The site on this malate dehydrogenase from Boletales asked a binder to recognize a chemically mixed surface. Its strands and loops placed lysines and acidic residues among valines and isoleucines, so a partner had to cover nonpolar patches while compensating polar groups for the water they lost.

Target sequence: MFRLVALTTAALAVAWTTTSPSSMSCDLSDARIQVPANQTQLVAPDYAPRYVGIAVGTQNYTCNATSSTYSLAGAVADIIDSSCLYGTFAFNDAPAIMYEAWKNTDEQATPQQVIAALNELPVLSVLGQHYYVPNPSGSGVSPKWDFTSSGANKGNANAYMIGAKVGDIESPDSQTNIDSLMVKNIQGELADLVFRVENNGGQPPASCSAGEAQNITVRYVSQYWFFGGSARD

The starting binder was a 117-residue nanobody: QVQLQESGGGLVQPGGSLRLSCAASGFPLSEYDMRWYRQAPGEEREFVAFINDNGDATNYADSVKGRFTISRDNGKNTLYLQMNSLKPEDTAVYFCVAFLSSRIVSWGQGTQVTVSS

The two are predicted to dock like this:
């Protein structure tokens, strides 16, 4: 597959009308999130998500000198729209493919640049960004998913969600991969509920040096499912 | 190490109310996500309620939504479960549990709640 694609001889309809600039036309109506059956922390909705995206970025940590462990201080990620992959083999494989490319980049390339260069995937558009903000009702920080500047919600100031974790289970290979989460809306109109699943990387080292705060970033790729919300596409 | 001790259980008639407490010692409760679980005789433990470490998000089992309220007072290092409109099927031993991320750090010893006329 190639970005400019292709100009020509390929059967045009076959070459993935996967023109994936910031298109919102990809149908998720049959998509259902799958969560492990033998746990009670993540409760799958029995209805379709409005968005499924893949975060490519970093988890940011600060050393807590008291506990000699890293504490999550934030994250910075682009959310890549994966809705048009739904129903294809690429949907299940895309997070791992993106992670292998992302973790192996040794330069200042952006997540978008790295993902756009992948031959294994069609060109995918950006839904928005994920980062942390001050907690709206108290101290500390809260995760935010911000779709106000990209994709179908560009220009809609309400198309964001600030959330609070309500469920948290280990991922496979939990020393490397961050936990799967269920996150409830505390502000914004983008979604009522967001899940983080299909996690690749992002875990910090098991301990940090006592006596000094040390800030680190750890690369990760995760799939996010967005349910509900009142923001207009 | 976090030590957890529940209290406030007892015998109550259907429609009545109880407030369970879970006192933590050893470490600040504010560093942990907290849950209540319950176990009826002959049954597996089941989830009842969740509250995150700073108290701004909660979640409940469907069987208790609207009747039970989880809360925490980090200044008193104590977790609470207010149980209203109690039903016989709420009869169980209730446990508080501390979590760090997905990991259980400590279980309480349990407090019996019995709802019968």

Residues are numbered sequentially along each chain, not by an antibody scheme. All structures and binding outcomes described here were computed rather than measured.

## Candidate 1: Ser101Asn

Ser101Asn, in the binder's CDR3, was predicted to impair binding. The serine had only grazed target Lys165, Asp168 and Asp179, and the asparagine variant could not be placed reliably. A larger side chain may have fitted poorly there, although such faint contacts did not establish a cause.

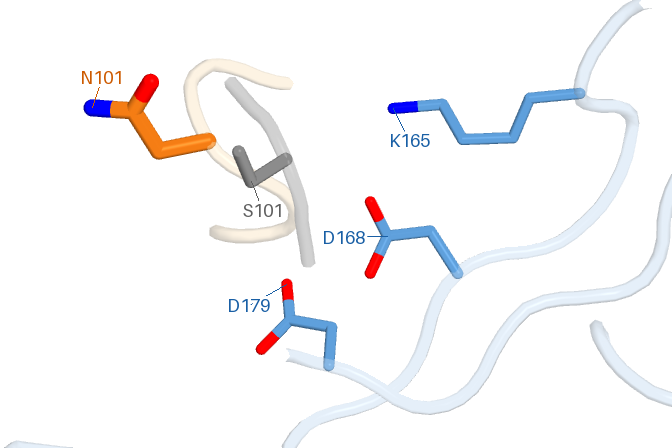
Ser101Asn is overlaid on the earlier pose, with the old side chain in gray, the new one in orange, and target Lys165, Asp168 and Asp179 in blue. Dashes in these pictures mark polar contacts in a single prediction; the discussion ignores those that don't recur across predictions.

## Candidate 2: Arg35Phe

The CDR1 mutation Arg35Phe was strongly disfavored by the calculation. Arginine had both lain against target Gln41 and hydrogen-bonded to it, whereas phenylalanine gave no dependable binding geometry. The ring offered bulk without charge or hydrogen-bond donors, suggesting that size alone was insufficient.

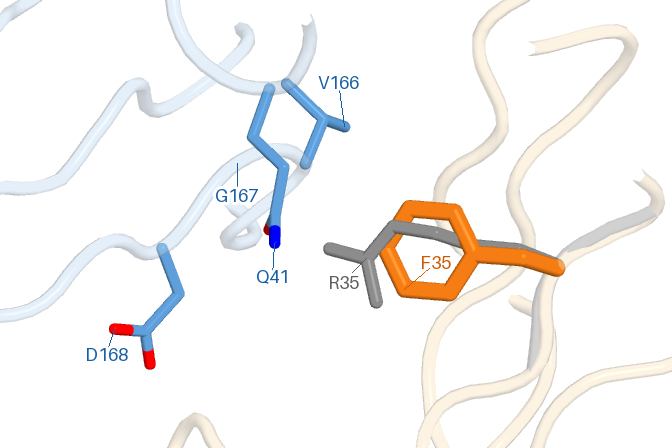
Arg35Phe is overlaid on the earlier pose beside target Gln41, Val166, Gly167 and Asp168.

## Candidate 3: Asp33Gln

Asp33Gln, also in CDR1, was predicted to destabilize the complex severely. The aspartate had formed a salt bridge with target Lys165. Glutamine, which yielded no trustworthy model of the complex, is both neutral and longer, so either difference could have been responsible.

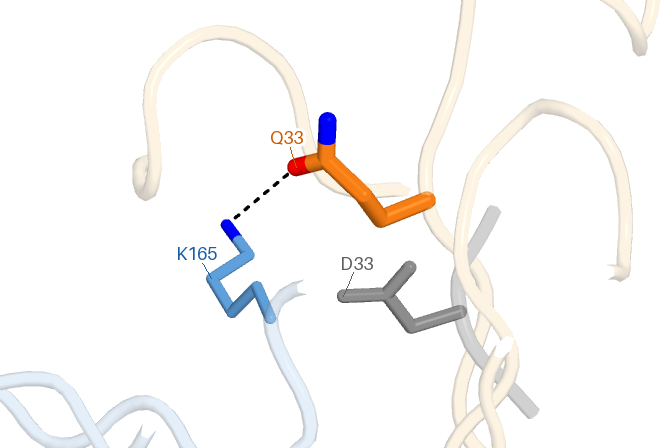
Asp33Gln is shown with target Lys165.

## Candidate 4: Asp33Asn

At the same position, Asp33Asn was expected to hurt greatly. Asparagine nearly matches aspartate in size but cannot form a salt bridge with target Lys165, and the binder's placement again became uncertain. Together, the two amides pointed to negative charge as the property that mattered.

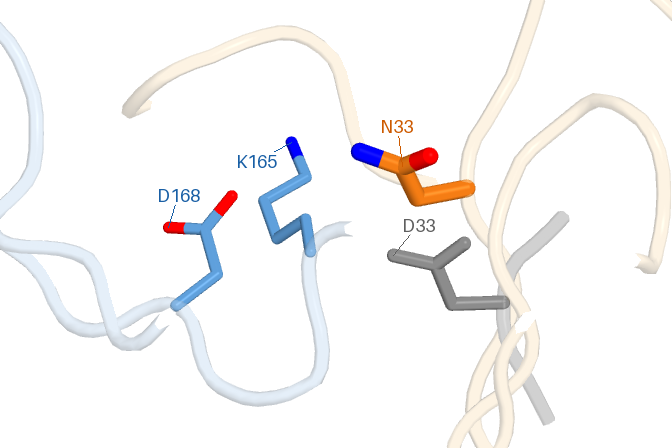
Asp33Asn is shown with target Lys165 and Asp168.

## Candidate 5: Arg35Thr

With Arg35Thr in CDR1, the modelled interface deteriorated sharply, and no reliable arrangement emerged. Threonine can form hydrogen bonds, but it was probably too short to replace arginine against target Gln41. The starting sequence remained the working design.

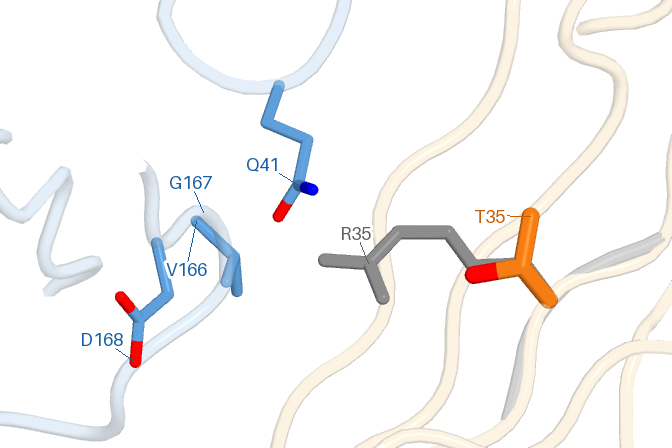
Arg35Thr is overlaid on the earlier pose near target Gln41, Val166, Gly167 and Asp168.

## Candidate 6: Thr58Gly

Thr58Gly, in CDR2, was predicted to improve binding greatly and entered the working design. Threonine had made a backbone hydrogen bond with target Lys184, while glycine merely brushed target Val166. Elsewhere, binder Arg35 gained a hydrogen bond to the backbone of target Asp168, and framework Phe47 settled against target Gln41. Binder Asp33 also came close to the like-charged Asp168, a possible cost.

Glycine has no side chain and permits unusual backbone angles. It may have let the binder reseat itself, trading a local bond for a better overall fit.

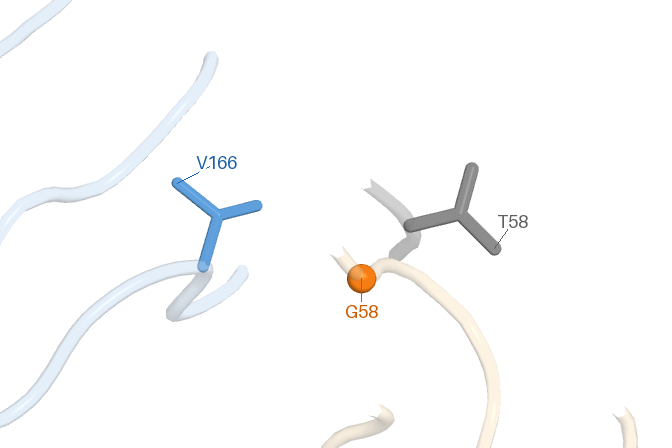
Thr58Gly is shown with target Val166.

## Candidate 7: Arg35Asp

On the new working design, Arg35Asp was predicted to impair binding severely. Arginine had bridged target Gln41 and the backbone of Asp168, and the aspartate variant had no well-defined placement. A short carboxylate probably could not span that gap and may also have been repelled by Asp168.

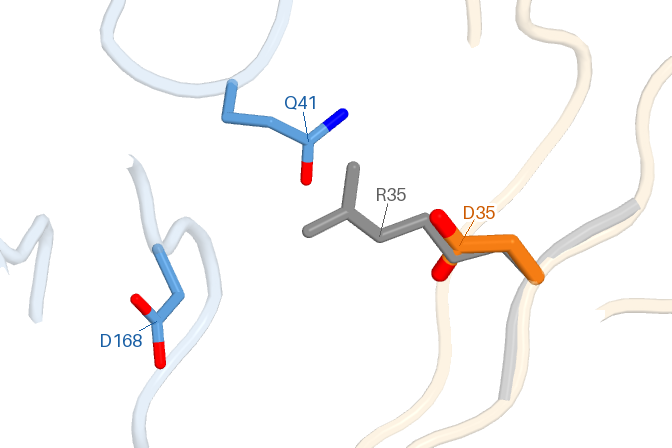
Arg35Asp is overlaid on the earlier pose beside target Gln41 and Asp168.

## Candidate 8: Arg35Thr

Arg35Thr, now in the presence of Gly58, was again heavily disfavored by the calculation. No convincing complex formed without arginine's contacts to target Gln41 and Asp168. All the replacements at this position were consistent with a need for a long, positively charged hydrogen-bond donor.

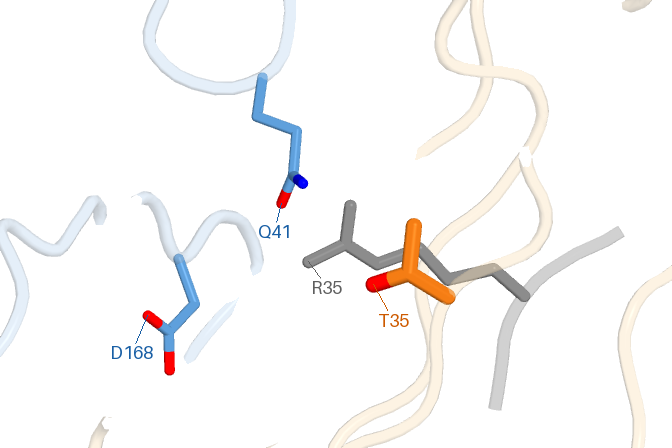
Arg35Thr is shown with target Gln41 and Asp168.

## Candidate 9: Ser102Ala

The CDR3 mutation Ser102Ala was predicted to stabilize the complex and was carried forward with Gly58. Serine had rested against target Ile169 and Glu170 and bonded to Asp179 through both side chain and backbone. Alanine lost the hydroxyl bond, kept the other contacts and added packing against target Asp168. The hydroxyl may not have repaid the cost of shedding its water, making a methyl group the better fit.

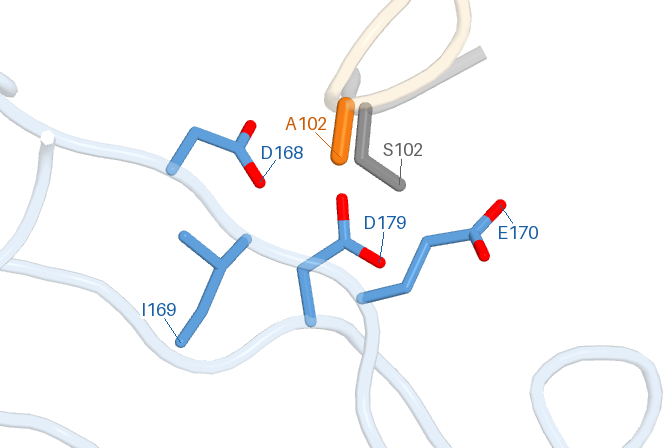
Ser102Ala is shown with target Asp168, Ile169, Glu170 and Asp179.

## Candidate 10: Gly58Thr

Gly58Thr restored the original CDR2 residue and was expected to hurt substantially. A backbone hydrogen bond to target Lys184 replaced glycine's faint contacts, and binder Tyr37 gained a bond to target Thr40. However, binder Arg35 and Asn52 lost their bonds to the target backbone at Asp168 and Lys165, respectively. These apparently outweighed the gains, even though binder Asp33 no longer lay close to the charge of Asp168.

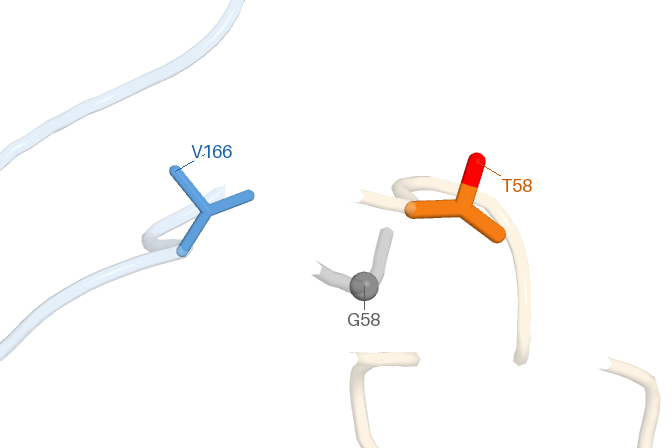
Gly58Thr is shown with target Val166.

## Candidate 11: Ala57Gly

Ala57Gly, in CDR2, left predicted binding essentially unchanged and was not retained. Alanine had sat against target Ala164, whereas glycine only skimmed Ala164, Lys165 and Val166. The methyl contact seemed to contribute little, or added flexibility offset its loss.

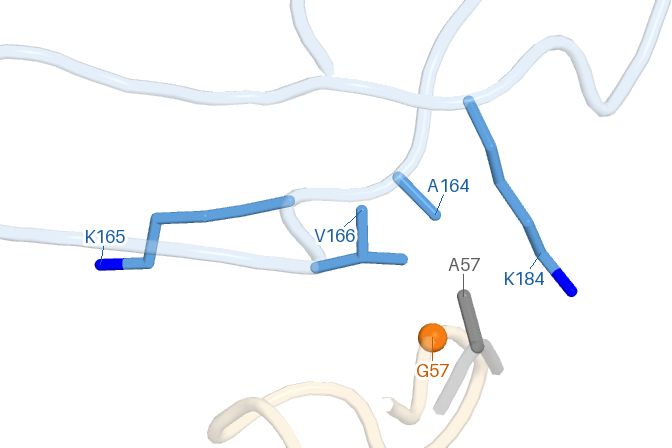
Ala57Gly is shown with target Ala164, Lys165, Val166 and Lys184.

## Candidate 12: Tyr32Phe

The calculation neither favored nor disfavored Tyr32Phe in CDR1, so tyrosine stayed. Neither ring engaged the target consistently, which probably explained why removing the hydroxyl made little difference.

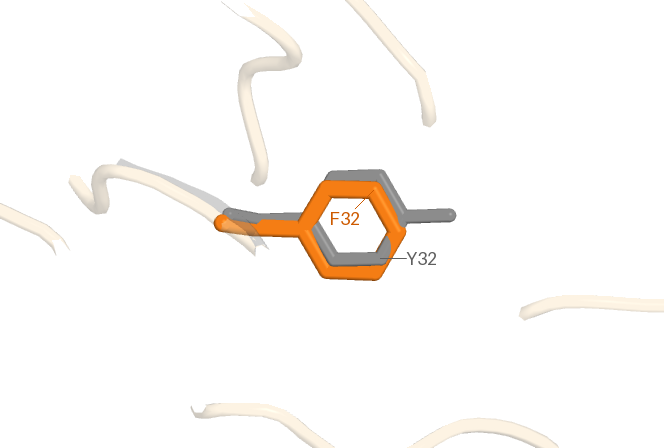
Tyr32Phe is shown with no target residue near enough to draw.

## Candidate 13: Asn52Tyr

Asn52Tyr, in CDR2, was predicted to destabilize the complex markedly. Asparagine had hydrogen-bonded to the backbone of target Lys165, and the tyrosine variant could not be positioned with confidence. Bonding to a strand's backbone requires a close approach, which the large ring may have blocked.

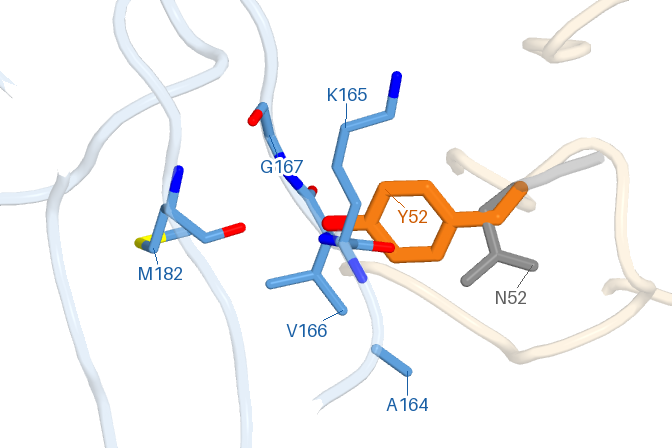
Asn52Tyr is overlaid on the earlier pose near target Ala164, Lys165, Val166, Gly167 and Met182.

## Candidate 14: Asp56Asn

The CDR2 mutation Asp56Asn was expected neither to help nor to hurt, and the working design kept aspartate. Both residues hydrogen-bonded to target Asn135. Unlike at binder position 33, charge appeared dispensable here, plausibly because the partner was neutral.

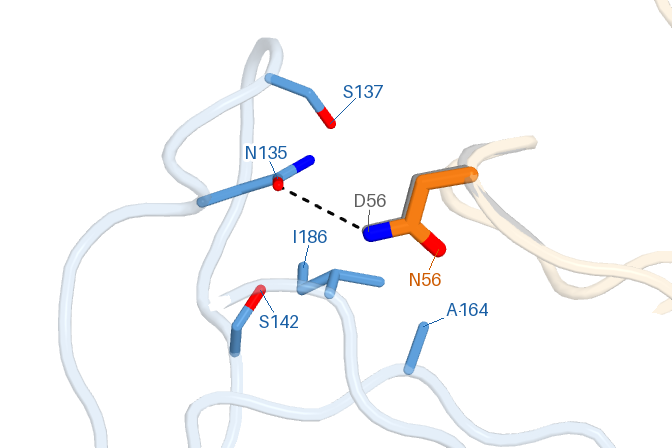
Asp56Asn is shown with target Asn135, Ser137, Ser142, Ala164 and Ile186.

## Candidate 15: Gly58Ser

With Gly58Ser in CDR2, the modelled interface deteriorated greatly. Where glycine had lightly touched target Val166 and Lys184, serine formed a backbone hydrogen bond with Lys184. Binder Arg35, Asn52 and Asn54 meanwhile lost their bonds to the target backbone at Asp168, Lys165 and Val141, respectively. The resemblance to threonine suggested that even a small side chain here shifted the binder's seating.

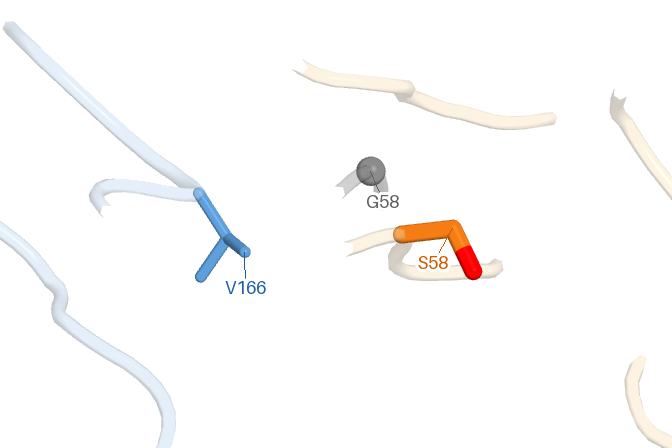
Gly58Ser is shown with target Val166.

## The resulting design and the site's preferences

The best design overall was Thr58Gly + Ser102Ala. It had a confidently modelled interface and was predicted to bind far better than the starting nanobody.

Final sequence: QVQLQESGGGLVQPGGSLRLSCAASGFPLSEYDMRWYRQAPGEEREFVAFINDNGDAGNYADSVKGRFTISRDNGKNTLYLQMNSLKPEDTAVYFCVAFLSARIVSWGQGTQVTVSS

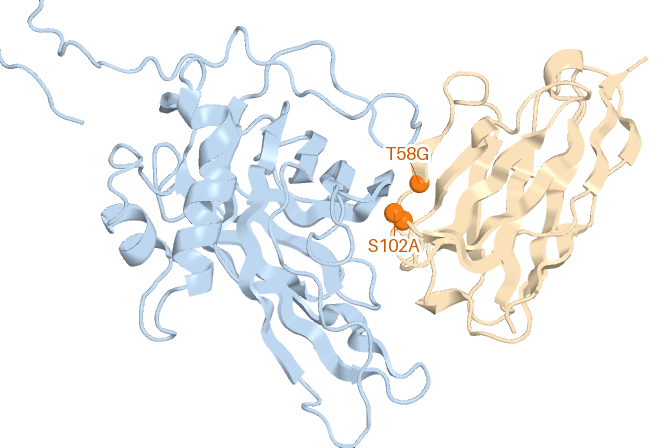
The final complex is shown with the target in pale blue, the binder in pale orange, and the Thr58Gly + Ser102Ala sites as orange spheres.

The predictions favored a binder seated closely along target residues 164 to 170. In CDR1, this meant a negative Asp33 for target Lys165 and a long, positive Arg35 reaching target Gln41 and the Asp168 backbone. In CDR2, it meant a compact, polar Asn52 against the target backbone and no side chain at position 58. In CDR3, small, nonpolar Ala102 was preferred to serine. Binder Phe47, Phe50, Asn54 and Asn59 also made contacts, but were never varied.

The calculation tolerated conservative changes at binder positions 32, 56 and 57. It disfavored neutralizing Asp33, replacing Arg35 with a short or aromatic residue, enlarging Asn52 or Ser101, and placing serine or threonine at position 58, where a local hydrogen bond came at the expense of bonds elsewhere in the interface.